# Mutating a minibinder against WtpC

The target is the molybdate/tungstate import ATP-binding protein WtpC.

Target sequence: MSSIIEFKDISKHYSDSDFSIDNFNLSVEKGDFVTMIGGSGCGKTTILKMINGLITPDRGSVIVNGKDVSESDIVELRRRIGYAIQGTMLFPHLNVRENIAYVPNLIHENDSEKTDEAIDKWLDIVGLDSSILNRYPHELSGGQQQRVGIARALAASPAILLMDEPFSAVDEITRTQLQKEMKEIHEKTKITVMFVTHDIREALYLADKVLVMQNGIVHQFDTPNEVLNHPATPFVEKLLERTKFILNK

Starting binder sequence: MTLFERLRIMVEASLFEDFKAKARRYFPGISEEEVEEKARYWLQVERQFADNNPANLRLLIRKFLRRLQ

Folding the sequences together gives this model.
């Protein structure tokens, strides 16, 4: 009822690095947009990959939609997760329609009418006209390619969307527009989102809750307003100093 | 090497041949070297997507096995 993702006493050690995650705990409510920020190498991507089962913790449990990831039927559980990563490439040999329909076609091989309805729905939600359905990725702007990638990730109607620096490869004007649209998409769908970024302004703008991490440790997990006005640790304060300087022009 | 890894290799080999055929169809007149370069790139993108979406990879393998029947 309350949470859709839980990390319980998570530990992960990498033998050729000083980096580790020790006793990590986090609870994400269904429908929340959670952004994750922190210092370089702080463990954000590792945490994201544990949700999708790409990385197995050394200790502890990851619970997704009430089921322990390690004990679950992998196909059934993970089918409910959409995953978009930095610089996600559309399939260059497939047009927009085929890109968006890729996962639905793997799931529903014989129901093209429902696939077409889903395509029209998601294309509209991401703010693209149906006139582009027969175009190939090289015929799209960077912003259009990113919107198609989001539609592709959503096309199988996932319960959770995982995004790993999805806007890092686009220019600032396009990024600002995509952020606004991602916020609108979330308001329409109420899908649970985990969004990794290094951009503090992006994290604060998009989130219902901001997770600030350093070296696998949770420094703060609060609303953007709480993080901005009541930073919980000196690390959070220092992270915000660059943002306040830039915002003061 | 596990059975899953062997099946993945077979799927990728099948996809590579399909992609070469598609490249010849999409770009009539290009050299076989260019055909292979395009097919290799398309396979690389497919592999990256599968690596980040393991549940979808299992569905792709099952689809491939059904085609062999």
């Amino acid at each position: 009822m309350s949470s859709i993702i839980e990390f319980k006493d998570i530990s992960k050690h990498y033998s050729d690095s000083d980096f580790s995650i020790d006793n990590f705990n986090l609870s994400v409510e269904k429908g929340d947009f959670v952004t994750m920020i922190g210092g370089s190498g702080c463990g954000k991507t590792t945490i994201l990959k544990m949700i999708n089962g790409l990385i197995t913790p050394d200790r502890g449990s990851v619970i997704v939609n009430g089921k322990d990831v390690s004990e679950s039927d992998i196909v059934e559980l993970r089918r409910r997760i959409g995953y978009a990563i930095q610089g996600t490439m559309l399939f260059p040999h497939l047009n927009v329609r085929e890109n968006i329909a890729y996962v639905p076609n793997l799931i529903h091989e014989n129901d093209s009418e429902k696939t077409d309805e889903a395509i029209d729905k998601w294309l509209d939600i991401v703010g693209l006209d149906s006139s582009i359905l027969n175009r190939y990725p090289h015929e799209l702007s960077g912003g259009q390619q990113q919107r198609v990638g989001i539609a592709r990730a959503l096309a199988a109607s996932p319960a959770i969307l995982l995004m790993d620096e999805p806007f890092s490869a686009v220019d600032e004007i396009t990024r600002t527009q995509l952020q606004k649209e991602m916020k609108e998409i979330h308001e329409k769908t109420k899908i649970t989102v985990m969004f990794v970024t290094h951009d503090i302004r992006e994290a604060l703008y998009l989130a219902d809750k901001v997770l600030v991490m350093q070296n696998g440790i949770v420094h703060q997990f609060d609303t953007p307003n709480e993080v901005l006005n009541h930073p919980a640790t000196p690390f959070v304060e220092k992270l915000l100093e660059r943002t306040k300087f830039i915002l003061n022009k | 090497m596990t059975l899953f890894e062997r099946l993945r290799i077979m799927v990728e080999a099948s996809l590579f041949e399909d992609f070469k055929a598609k490249a010849r169809r999409y770009f009539p007149g290009i050299s076989e070297e260019e055909v292979e370069e395009k097919a290799r790139y398309w396979l690389q993108v497919e592999r990256q997507f599968a690596d980040n979406n393991p549940a979808n990879l299992r569905l792709l393998i099952r689809k491939f096995l059904r085609r062999l029947q």

All structures and binding outcomes here are predictions from a modelled interface, not measurements.

## Round 1

Problem: The starting design is the first template, the best design so far. What does A23→V, in its first helix, do?

Solution: Predicted binding is reduced, so the template stays. A23 has no steady contact with the target, yet the valine variant cannot be placed reliably. The contacts do not explain this loss.

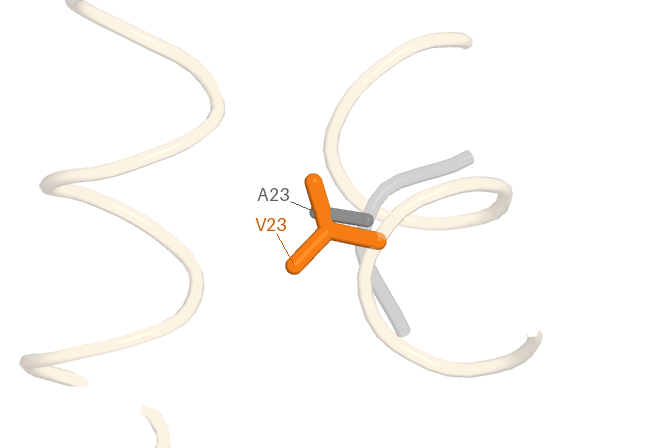
A23→V, with no target residue near enough to draw; close-ups show the old side chain in gray, the new in orange and target residues in blue. Each close-up shows one of several predicted models, with close polar atoms joined by dashes; the description keeps to bonds found in a majority of the models.

## Round 2

Problem: How does the binder fare with K22→Q in helix 1?

Solution: It is less likely to bind, by the model. The template's K22 rests against target H93, while the variant has no dependable pose. Glutamine is shorter and uncharged, so lysine's reach or charge may matter here. K22 stays.

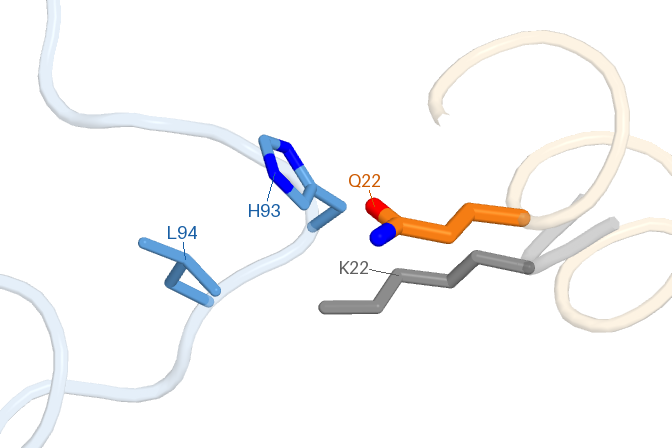
K22→Q beside target H93 and L94.

## Round 3

Problem: What follows from L59→Y in helix 3?

Solution: Predicted affinity is far lower, and leucine is retained. Binder L59 makes a hydrophobic contact with target L106. With tyrosine, the model finds no convincing placement, perhaps because the large ring and polar hydroxyl suit this patch poorly.

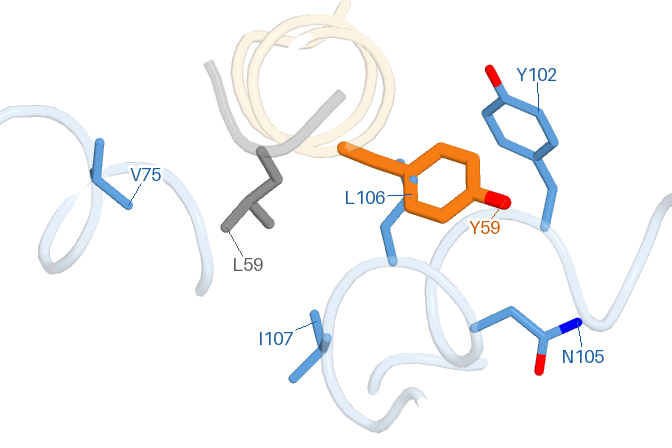
L59→Y, overlaid on the template's pose, with target V75, Y102, N105, L106 and I107.

## Round 4

Problem: Helix 2 receives V45→W and E46→V together. What happens?

Solution: The modelled interface deteriorates sharply, and neither mutation is kept. Binder V45 nestles against target M89, F91 and P92, while binder E46 lies against target F91 and Y102 and hydrogen bonds to the latter. The variant lacks a reliable pose. Tryptophan may crowd the target loop, and a valine side chain cannot make that hydrogen bond, but this round does not separate the two effects.

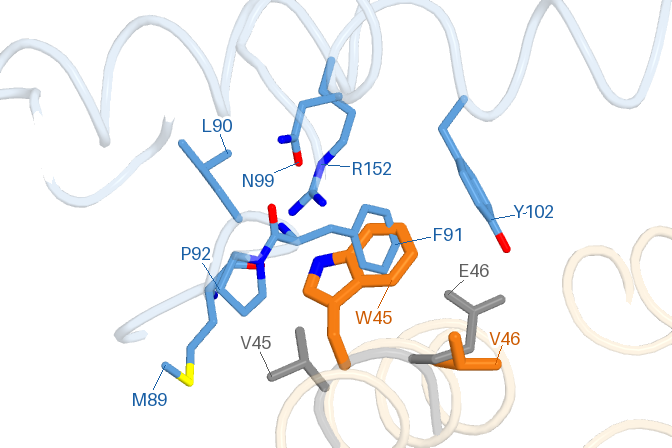
V45→W and E46→V, overlaid on the template's pose, with target residues including M89, F91, P92 and Y102.

## Round 5

Problem: What is the effect of K22→H in helix 1 with F49→V in helix 2?

Solution: The pair is predicted to diminish binding and is dropped. In the template, K22 meets target H93, and F49 sits among target F91, Y102, V103 and R152. The variant's placement is uncertain. Valine probably cannot fill the space of an aromatic ring, though losing the lysine could also contribute, as round 2 suggests.

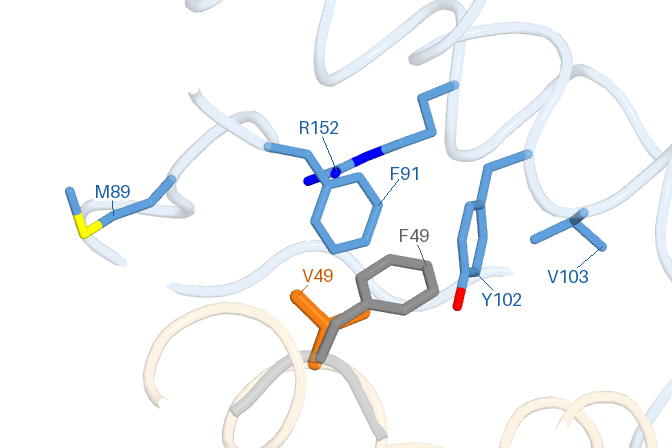
F49→V, overlaid on the template's pose, among target M89, F91, Y102, V103 and R152.

## Round 6

Problem: How do V45→K in helix 2 and R58→T in helix 3 compare with the template?

Solution: Predicted binding is greatly reduced, so the template stands. Binder V45 touches the nonpolar M89, F91 and P92 of the target, and binder R58 leans on target V75. No trustworthy pose emerges for the variant. Burying a lysine's charge against that loop is a plausible cost, but the threonine's share is unknown.

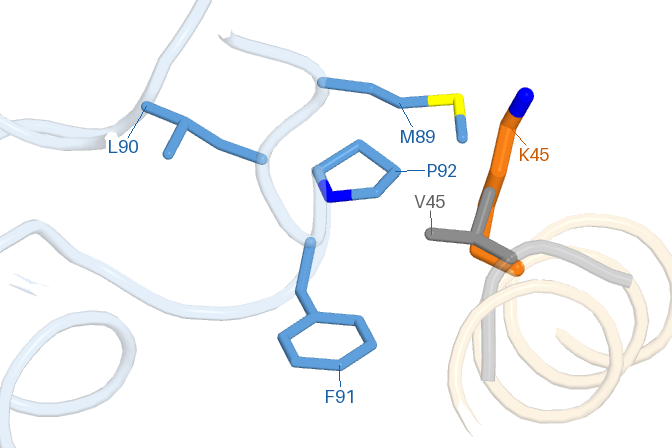
V45→K beside target M89, L90, F91 and P92.

## Round 7

Problem: What does V45→L, in helix 2, do on its own?

Solution: By the model, the binder is far less likely to bind. Leucine is hydrophobic too, and just one carbon larger, yet valine's fit against target M89, F91 and P92 gives way to an unresolved pose. Every replacement tried here is larger than valine, which suggests a tight limit on size or shape. V45 stays.

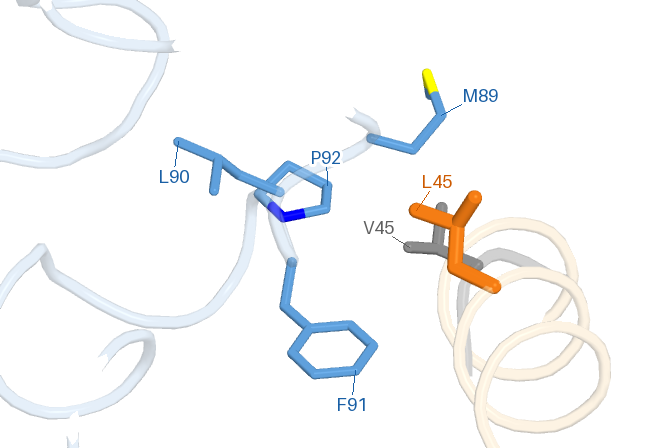
V45→L with target M89, L90, F91 and P92.

## Round 8

Problem: What comes of pairing Y41→I in helix 2 with L59→V in helix 3?

Solution: Predicted affinity is lower, and the pair is set aside. The template's Y41 covers target M89 and P92, and its L59 meets target L106. The variant cannot be positioned with confidence. Both new side chains are nonpolar but smaller than those they replace, so either might fall short of its partners.

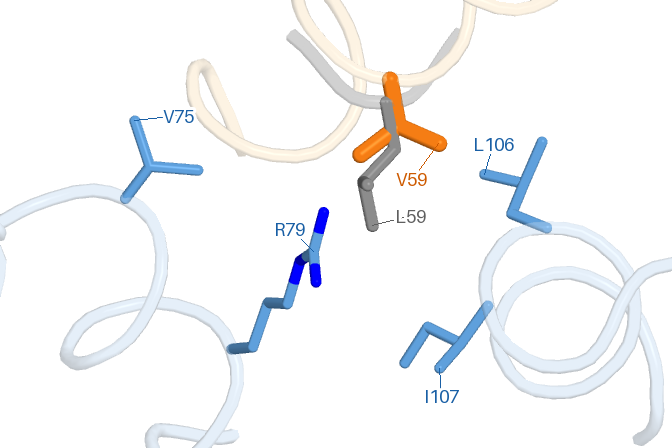
L59→V near target V75, R79, L106 and I107.

## Round 9

Problem: Helix 3 takes L60→T and K63→E. How does the model respond?

Solution: Predicted binding falls steeply, and the template is unchanged. Binder L60 only grazes target Y102 and L106, as binder K63 does target L106 and E109, but the variant has no credible pose. Threonine offers less hydrophobic surface, and glutamate could repel target E109. Either or both may be responsible.

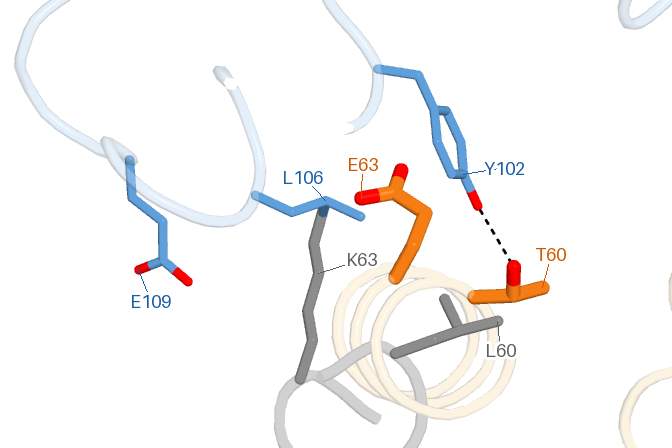
L60→T and K63→E with target Y102, L106 and E109.

## Round 10

Problem: What is the result of W42→L in helix 2?

Solution: The mutation is predicted to diminish binding greatly. Binder W42 lies against target P92 and H93, and with leucine the placement becomes unreliable. A broad aromatic face packs well against proline and histidine rings, and leucine probably cannot supply that surface. W42 is retained.

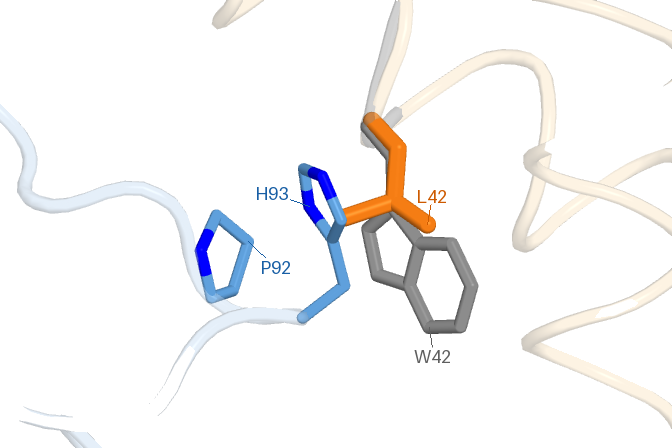
W42→L, overlaid on the template's pose, beside target P92 and H93.

## Round 11

Problem: How does L68→R, near the end of helix 3, affect the design?

Solution: Predicted binding is essentially unchanged, and the template keeps leucine. Neither side chain steadily touches the target. Elsewhere, binder Y41, W42 and N52 lose their packing against target M89, P92 and Y83, respectively, so some contacts can lapse without a clear predicted cost.

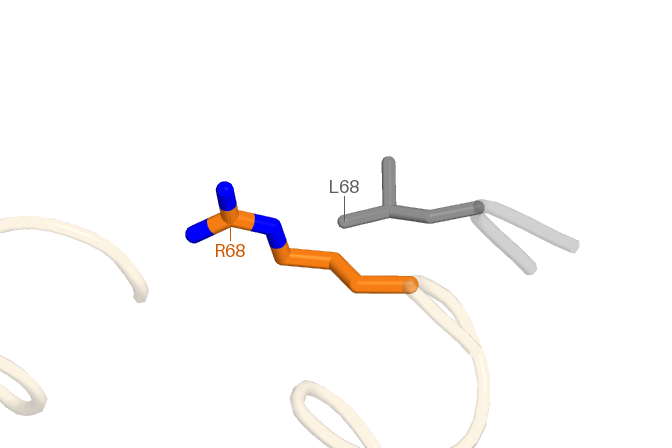
L68→R, with no target residue close enough to show.

## Round 12

Problem: What happens when helix 2 carries both Y41→E and F49→V?

Solution: The modelled interface deteriorates severely, and both are discarded. The mutations remove one ring from target M89 and P92 and another from target F91, Y102, V103 and R152, leaving no reliable pose. The loss exceeds that of round 5, which shares F49→V. This hints that charge suits position 41 poorly, though neither mutation is tested alone.

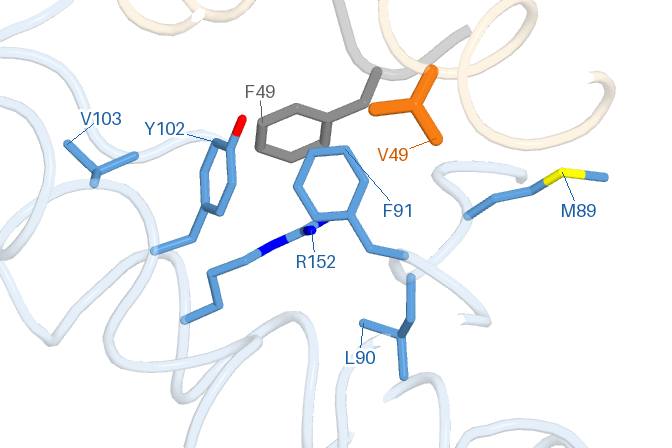
F49→V among target M89, L90, F91, Y102, V103 and R152.

## Round 13

Problem: What does N56→V, early in helix 3, do?

Solution: Predicted affinity is far higher, and this variant becomes the template. Binder N56 rested on target V103, whereas valine lightly brushes target Y102, V103 and L106. New hydrogen bonds appear elsewhere, from binder E46 to target H93 and from binder R62 to the backbone of target L106. Since valine's own contacts are faint, the gain may come from removing a polar amide from a largely hydrophobic patch, letting the binder settle better.

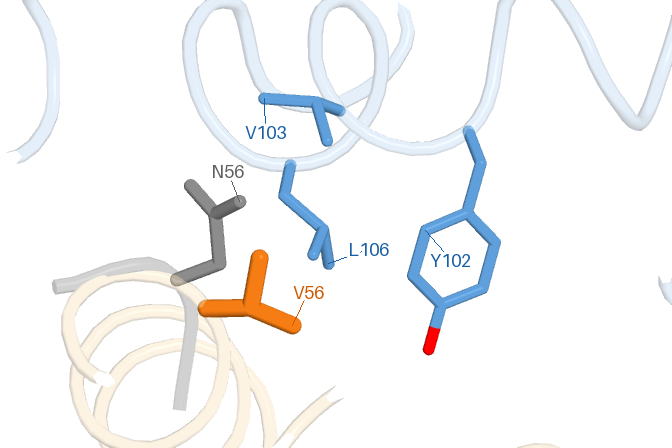
N56→V with target Y102, V103 and L106.

## Round 14

Problem: With V56 in place, how do V11→Y and Y26→R in helix 1 fare?

Solution: Together they are predicted to boost binding, and both enter the template. Binder V11 had no steady contact, while Y11 just reaches target Y102. Binder R26 still lies against target Y136 but lacks the hydrogen bond that Y26 made to it. The pose shifts, binder V56 settles onto target V103, and the hydrogen bonds gained in round 13 disappear. Better overall seating may outweigh those losses, but neither mutation can be credited separately.

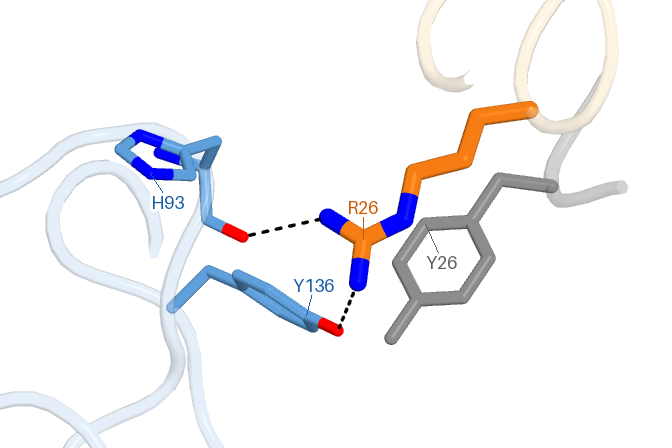
Y26→R beside target H93 and Y136.

## Round 15

Problem: What follows from F19→Y in helix 1 plus L59→F in helix 3?

Solution: The variant is less likely to bind, by the model, and is not carried forward. The new residues keep the old partners, target H93 for position 19 and target L106 for position 59. However, binder E46 no longer packs against target H93 or Y102. A ring at 59 may disturb the fit, consistent with round 3, although the added hydroxyl at 19 could also matter.

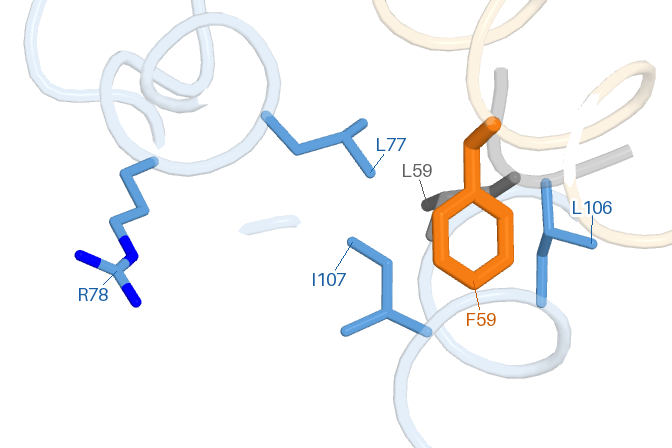
L59→F near target L77, R78, L106 and I107.

## Round 16

Problem: How does the design respond to D51→F in helix 2?

Solution: Predicted binding is reduced, so D51 remains. The aspartate makes only glancing contact with target L54, and phenylalanine finds no steady partner. So small a change in contacts leaves the outcome largely unexplained.

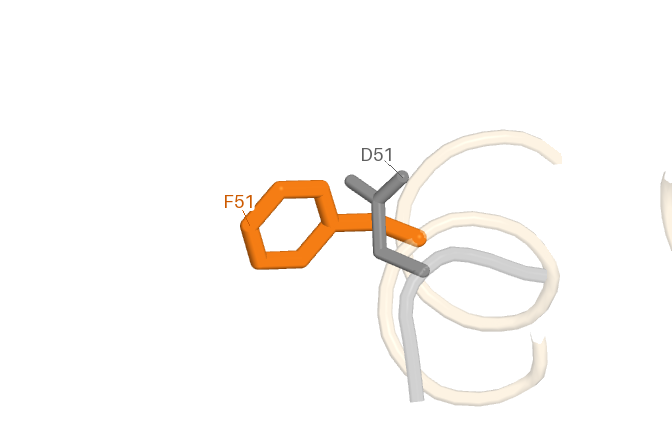
D51→F, with no target residue within drawing range.

## Round 17

Problem: What is the effect of Y41→F in helix 2?

Solution: Predicted affinity is about the same, and the template keeps tyrosine. Either ring lies against target M89 and P92, suggesting that the ring supplies the contact and the hydroxyl is dispensable.

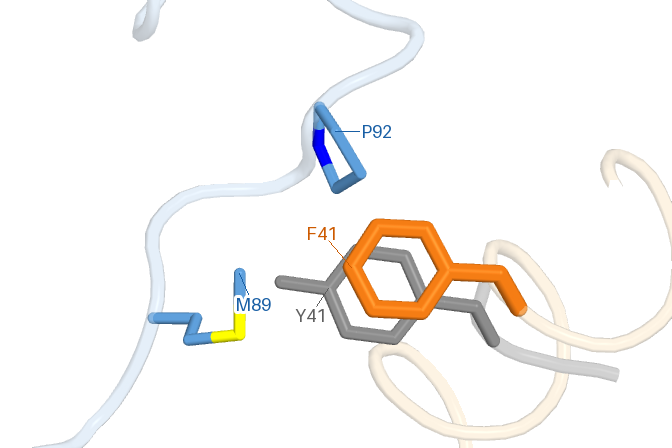
Y41→F against target M89 and P92.

## What the predictions favor

The best design is the template from round 14, carrying V11→Y, Y26→R and N56→V. Its predicted affinity is far higher than the starting design's, and its interface is modelled with confidence.

Final binder sequence: MTLFERLRIMYEASLFEDFKAKARRRFPGISEEEVEEKARYWLQVERQFADNNPAVLRLLIRKFLRRLQ

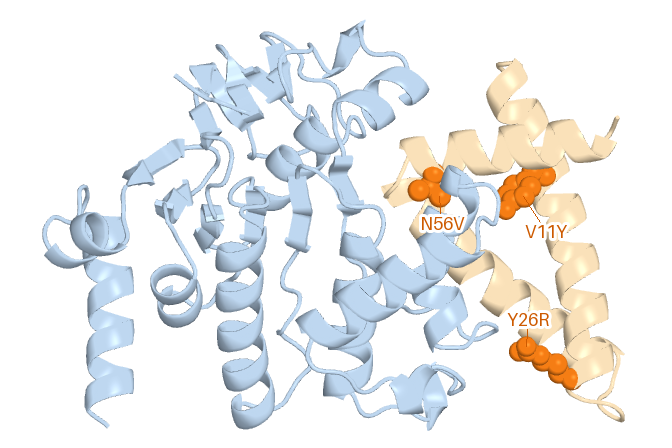
The final complex, with the target in pale blue, the binder in pale orange and side chains that differ from the start as orange spheres.

Against the target loop from M89 to H93, the predictions favor a compact valine at binder position 45, tryptophan at 42, and tyrosine or phenylalanine at 41. Binder F19 and K22 also meet target H93, with lysine preferred to glutamine. Binder E46 hydrogen bonds to target Y102, and binder F49 sits among target F91, Y102, V103 and R152, although support for keeping these two comes only from paired mutations.

Along target V103 and L106, the model favors modest aliphatic side chains: valine at 56, the only mutation to improve predicted binding alone, and leucines at 59 and 60. Around this core, binder R66 forms a salt bridge with target E109, binder N52 makes a backbone hydrogen bond to target N52, and binder P54 and A55 rest on target L54 and R78. None of those four positions is varied. Binder Y11 and R26, the latter against target Y136, are favored as a pair.

The predictions argue against enlarging position 45, replacing the ring at 42 with leucine, and placing valine at 23, phenylalanine at 51, asparagine at 56 or tyrosine at 59. Overall, they favor nonpolar side chains closely matched in size to the target's hydrophobic patches.